Tuning a minibinder against a COX assembly protein

The target is the COX assembly mitochondrial protein of Cacopsylla melanoneura.

Target sequence: MPEDRPDTPDRPSRNLGPHGLGDPDDRFLRKIEKDVLVEKMMRDIARTEKCVELTEELEKCGREHGWKGVFNCRDQNNKMKECMGYWYKNDTFRQEVTELYLKERSNYRKTGLTKQMKQELEKQGYEVNIR

Starting minibinder: QTFSVDEFVEIMRAIMGDEDGSAEDYREFYEEMMKEVGASKRATKKQMKEFLALYPEYAEFAAFL

In silico complex, binder last:
Amino acid sequence: MPEDRPDTPDRPSRNLGPHGLGDPDDRFLRKIEKDVLVEKMMRDIARTEKCVELTEELEKCGREHGWKGVFNCRDQNNKMKECMGYWYKNDTFRQEVTELYLKERSNYRKTGLTKQMKQELEKQGYEVNIR
Amino acid sequence: QTFSVDEFVEIMRAIMGDEDGSAEDYREFYEEMMKEVGASKRATKKQMKEFLALYPEYAEFAAFL
């Protein structure tokens, strides 16, 4: 396991990796990564890739019923919640997303750029996030 | 400038939303940050920026602090 200690004069460890963001090959997950960031990625993926048809059905029902959808689309909403809950509890899915998270973190540590940053720079050709 | 744990939690929840991390998650994260950067009572803005930048999901936010 890599050591994650404060930088001190006697320990050069905090500047690991080519950008000082950590060792790209490290597979250790901090508590925030396990409890928040992997689960966020799980929810995002489940919504966009696993429960797509239910999301589309809920949207269609909402368009058809307008504001009355809060009453008339309960079955669609419940099916969506059940689908999301299934994937949230699925240990195989969690492991797959954990591997994906580690890959994205490794790429970030290698390049200094997140996937979003790379996409934004390519789209605009210039740095936009100056502050 | 420095940030208390309560201020840190409020900031993180405002950025990430209620679904993506509880107040307790961020309190524990703040405590871990304090241990790692060696702060005794409150983290500085610089310490917080450097710590958050270690995580891809927080990296763009860290640039705005």

All structures and binding changes here are model predictions, not experimental observations.

Round 1 brings Y26F, Y55A and E57D, which compute as negative for binding against the starting design, our first baseline. The binder's Tyr55, in a loop, lies against the target's Arg30, Ile32, Glu33 and Leu37 and hydrogen bonds to Arg30. Alanine is too small to fill that space. The shorter Asp57 loses the salt bridge to target Lys40, while Phe26 keeps its contact with target Ile32. Either loss could explain the result, and the baseline stays.

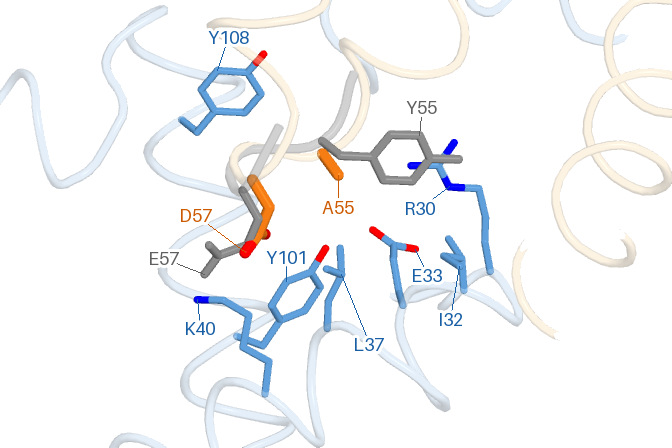
Y55A and E57D near target Arg30, Ile32, Leu37 and Lys40, with old side chains gray, new ones orange and target residues blue. The close-ups each come from a single predicted structure, whose polar contacts are dashed; the discussion ignores those that don't recur across predictions.

In round 2, under V37T, F51Y and Y58F, predicted affinity goes up. The binder's Thr37 and Tyr51 only graze the target. Its loop residue 58, having shed a hydroxyl, now reaches target Ile32 as well as Leu37. A plain ring plausibly suits these greasy side chains, though no swap is tested alone. All three enter the baseline.

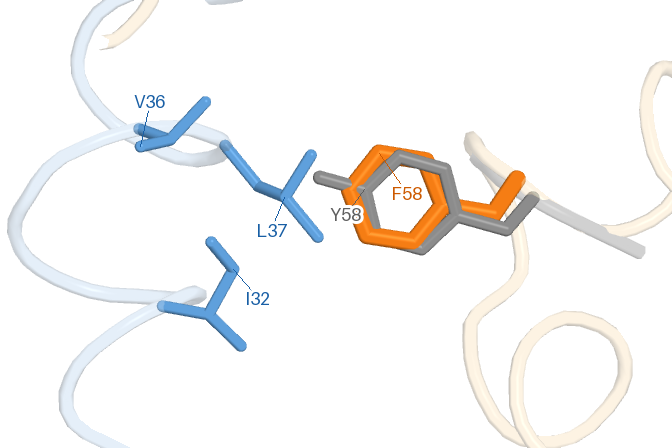
Y58F beside target Ile32, Val36 and Leu37.

In round 3, the binder bearing D20N and E28P is predicted to fall far short of the baseline. The model cannot place it reliably, so only the old contacts offer clues. The binder's Asp20 pairs with target Arg43, and its Glu28 with target Lys31. Both swaps remove a charge, and proline may also distort the second helix.

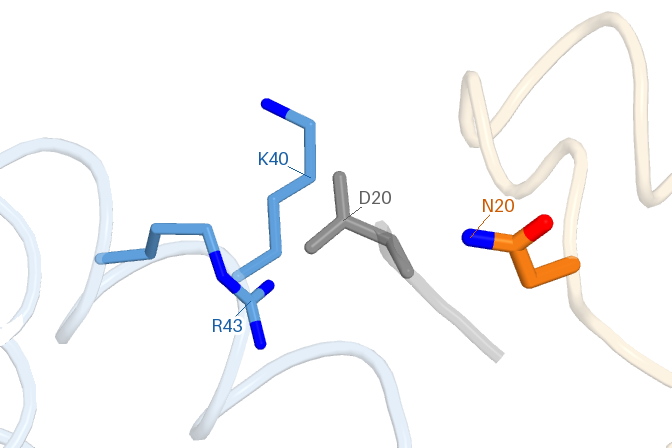
D20N, laid onto the earlier design's pose, near target Lys40 and Arg43.

According to the model, round 4's D20S and F58E sharply decrease binding. The binder's small, neutral Ser20 gives up the salt bridge to target Arg43. Its Glu58 puts a charge where a ring met target Ile32 and Leu37, and makes little contact. Next door, binder Glu57 loses its bridge to target Lys40. Both ion pairing and hydrophobic contact appear to suffer, and the swaps are dropped.

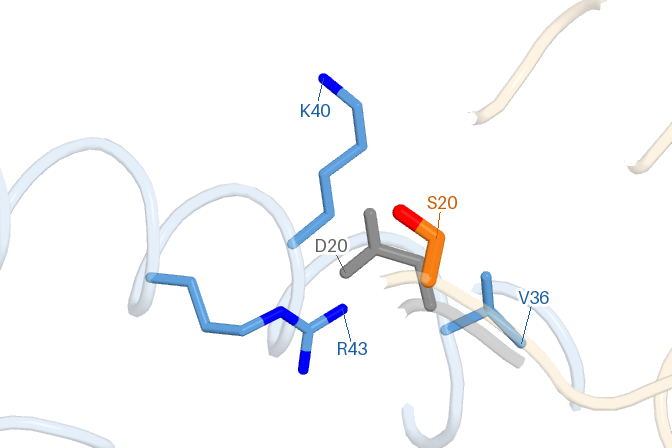
D20S near target Val36, Lys40 and Arg43.

Here is what round 5's F29Y, E32D and F58Q do to predicted affinity: they lower it greatly. No dependable complex emerges. In the baseline, the binder's Phe29 and Phe58 both touch target Ile32, and its Glu32 pairs with target Arg30. Adding polarity at two hydrophobic contacts may be the trouble, but the shortened acid cannot be judged separately here.

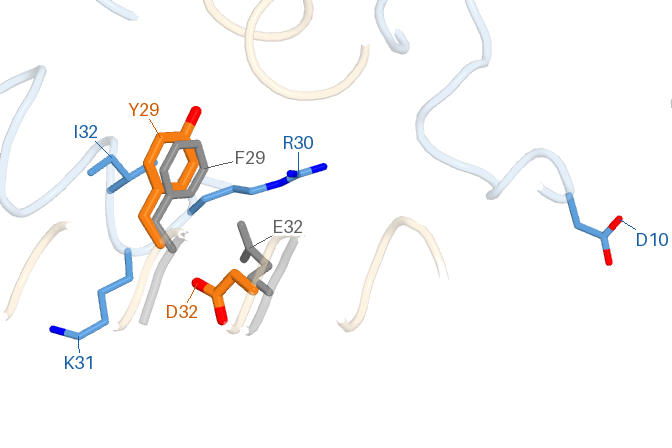
F29Y and E32D near target Arg30, Lys31 and Ile32.

Round 6 combines E32P, E57D and F58I, and the computed effect on binding is strongly negative. Again the binder's placement is uncertain. Proline interrupts the backbone hydrogen bonding of a helix, and Asp57 may fall short of target Lys40, as in round 1. Isoleucine keeps binder position 58 hydrophobic but lacks the broad face of a ring. The baseline stands.

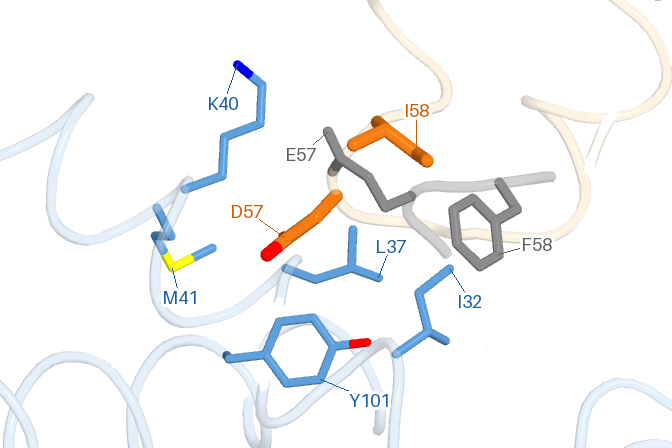
E57D and F58I near target Ile32, Leu37 and Lys40.

Under round 7's Y26F, F58E and E60D, expected affinity drops steeply. The binder's Glu58 still meets target Leu37 but loses Ile32, its Phe26 lacks tyrosine's contact with target Val36, and its Asp60 loses a hydrogen bond to target Thr114. Every variant so far that removes the ring at 58 fares very badly, which makes F58E the leading suspect.

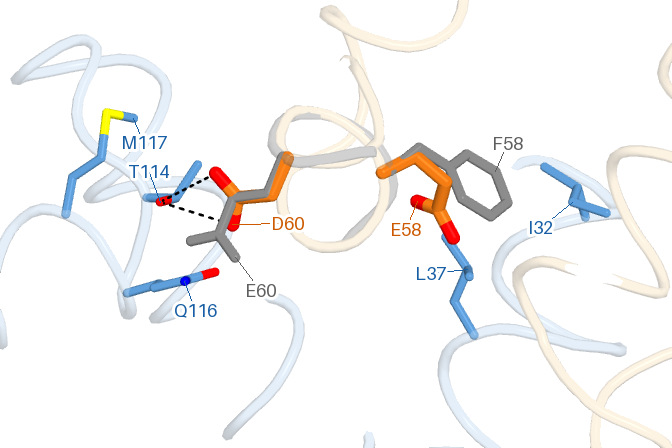
E60D and F58E with target Ile32, Leu37, Thr114 and Gln116.

In round 8, the binder bearing E32D and Y55F outperforms the baseline in the prediction. Its Phe55 keeps tyrosine's contacts with target Arg30, Ile32, Glu33 and Leu37, while its Asp32 gives up the salt bridge to Arg30. Elsewhere, binder Phe58 slips off target Ile32, and binder Glu19 loses a bridge to target Arg43. These contacts do not explain the gain, though a less polar ring may be easier to bury. Both swaps join the baseline, and E32D now looks unlikely to have caused round 5's collapse by itself.

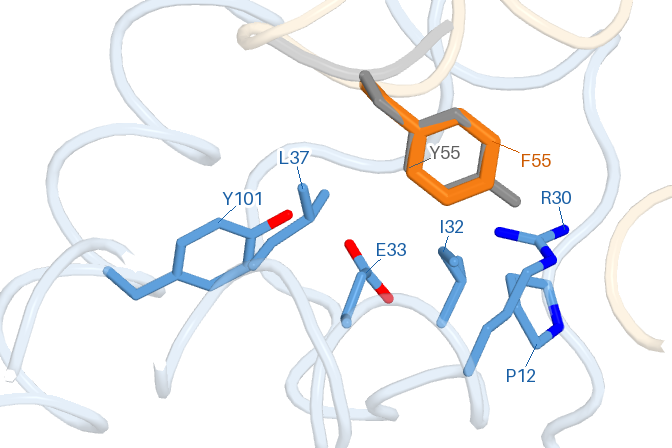
Y55F among target Arg30, Ile32, Glu33 and Leu37.

Round 9's D20P and L54D, according to the model, greatly decrease binding. The binder's Pro20 loses touch with target Lys40 and Arg43, and neighboring Glu19 exchanges its bridge to target Arg47 for one to Arg43. At the end of the binder's third helix, Leu54 rests against target Arg14 and Leu21. Aspartate there gains a salt bridge to Arg14 but abandons Leu21. The new ion pair evidently cannot offset the losses, and neither swap is kept.

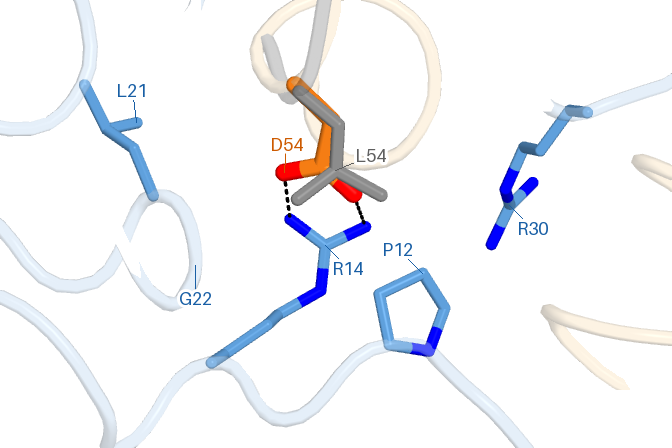
L54D near target Arg14, Leu21 and Arg30.

Here is what L54A and E60R do in round 10: they lower predicted affinity. The binder's Ala54 only brushes the target, where leucine reached Arg14 and Leu21. Its Arg60 gains a contact with target Gln116, which glutamate scarcely reached. The lost hydrophobic bulk at 54 is the likelier cause, and the baseline is unchanged.

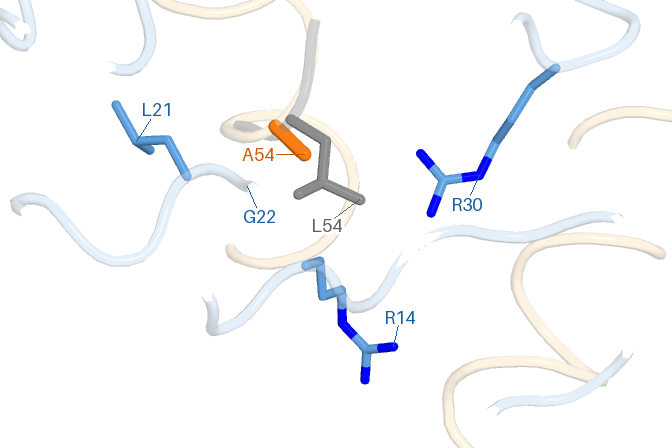
L54A near target Arg14, Leu21 and Arg30.

Round 11's E19D, F29Y and F55W compute as negative for binding. The binder's Trp55 adds hydrogen bonds to target Glu33 and Tyr101, and its Tyr29 adds one to target Asp35. But the binder shifts: its Asp19 no longer holds target Arg43 or Arg47, and its Asp20 leaves Lys40 and Arg43. The larger side chains may gain local bonds at the expense of the fit elsewhere. The swaps are set aside.

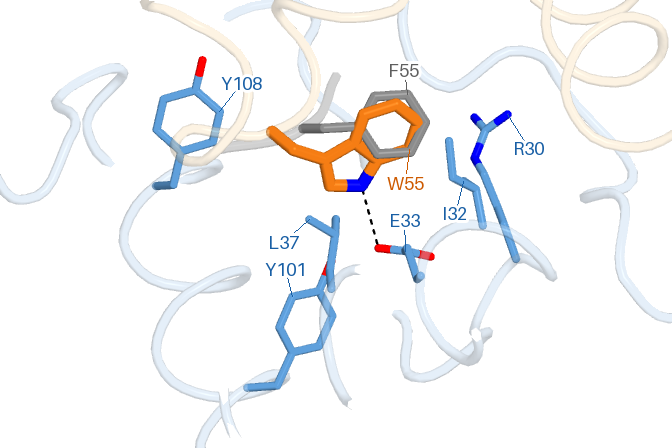
F55W among target Arg30, Glu33, Leu37 and Tyr101.

Under M16E, D32Y and L54M in round 12, predicted affinity plunges, and the model finds no trustworthy arrangement. In the baseline, Met16 on the binder's first helix lies against target Leu37 and Lys40. Glutamate could in principle pair with the lysine but is a poor neighbor for leucine. The bulky Tyr32 and more flexible Met54 on the binder may also contribute, so the cause stays open.

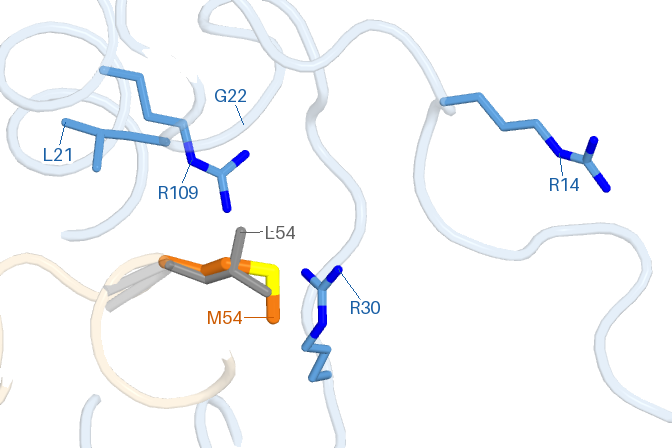
L54M near target Arg14, Leu21 and Arg30.

In round 13, the binder bearing M16Y and E28K is predicted to underperform the baseline by a wide margin. Its Lys28 faces target Lys31, replacing a salt bridge with like charges that should repel. Its Tyr16 keeps target Lys40 but loses Leu37, and nearby binder Asp20 comes away from Lys40 and Arg43. Both the reversed charge and the rigid ring are plausible causes.

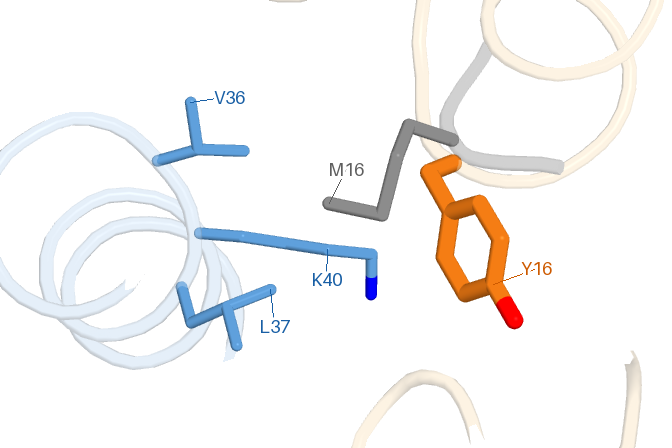
M16Y near target Val36, Leu37 and Lys40.

According to the model, round 14's E19M, D25A and E60G leave binding about the same. The binder's Met19 still lies along target Arg43, but without the backbone hydrogen bond to it or the salt bridge to Arg47. Its Ala25 removes a negative charge near target Asp35 while loosening contact with Val36, and position 60 has little contact to lose. Either these interactions matter little or the gains and losses cancel. The baseline is retained.

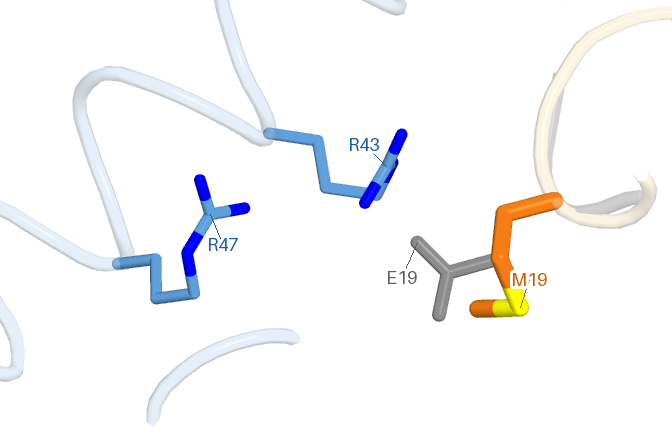
E19M beside target Arg43 and Arg47.

Here is what F29Y, E36K and L54N do in round 15: they cut predicted affinity severely. The model leaves the binder's position unresolved. In the baseline, binder Glu36 pairs with target Arg30, so lysine would put one positive charge near another. The binder's Asn54 and Tyr29 also bring polar groups toward target Leu21 and Ile32, respectively. None is carried forward.

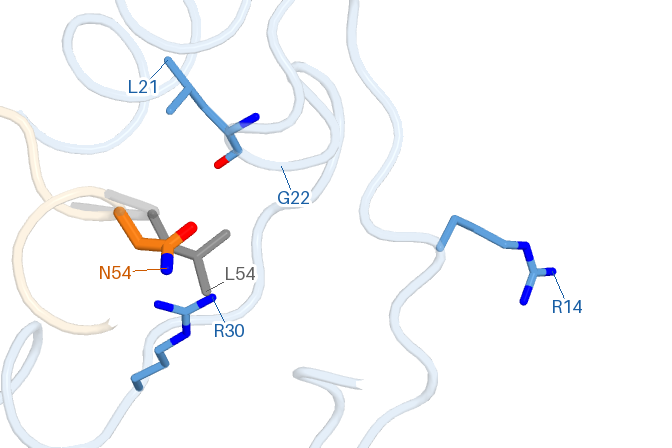
L54N near target Arg14, Leu21 and Arg30.

Round 16 pairs D20N with F55H, and the computed result is strongly negative for binding. The binder shifts, and its Asn20 offers target Arg43 a hydrogen bond in place of a salt bridge. Its smaller, more polar His55 keeps target Arg30 and Glu33 but loses Ile32 and Leu37. Similar shapes seem unable to stand in for the lost charge and hydrophobic surface.

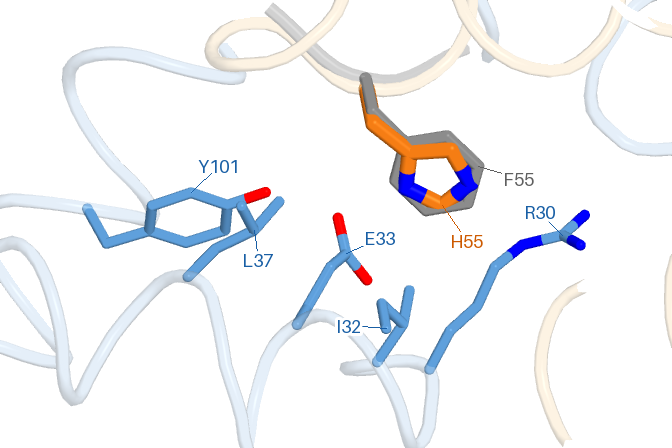
F55H among target Arg30, Ile32, Glu33 and Leu37.

The best design is therefore the round 8 baseline, which carries E32D, V37T, F51Y, Y55F and Y58F. It is predicted to bind better than the starting design, and the model is confident in its interface.

Final sequence: QTFSVDEFVEIMRAIMGDEDGSAEDYREFYEDMMKETGASKRATKKQMKEYLALFPEFAEFAAFL

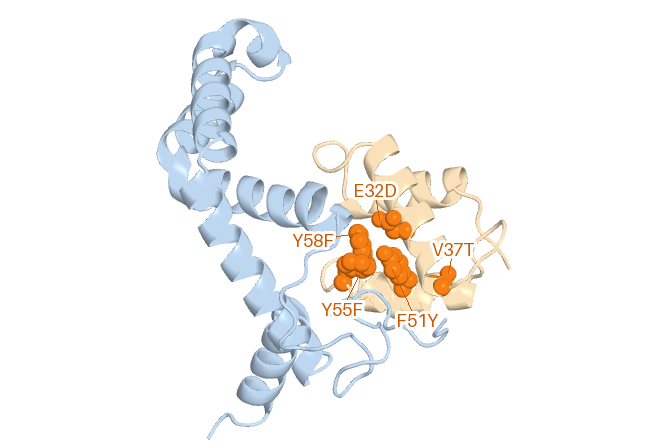
The final complex, with the target pale blue, the binder pale orange and side chains that differ from the start as orange spheres.

What the predictions favor is hydrophobic cover for the target's Ile32 and Leu37, flanked by acids that meet its basic residues. Because swaps always come in groups, each position's preference is an inference. On the binder, phenylalanine does best at 55 and 58: variants with alanine, histidine or tryptophan at 55, or with no ring at 58, all lose ground. The predictions also favor keeping binder Phe29 against target Ile32, Met16 against Leu37 and Lys40, and Leu54 against Arg14 and Leu21.

Among the binder's acids, Asp20, which pairs with target Arg43, has the most consistent support, since every variant replacing it fares far worse. Glutamates are also favored at 28, 36 and 57, facing target Lys31, Arg30 and Lys40. Binder positions 19, 25 and 60 appear more forgiving, and 32 can do without its salt bridge. The predictions argue against lysines facing the target's positive charges, prolines in the second helix or at 20, polar replacements at the hydrophobic contacts, and larger rings that add hydrogen bonds while displacing the rest of the binder.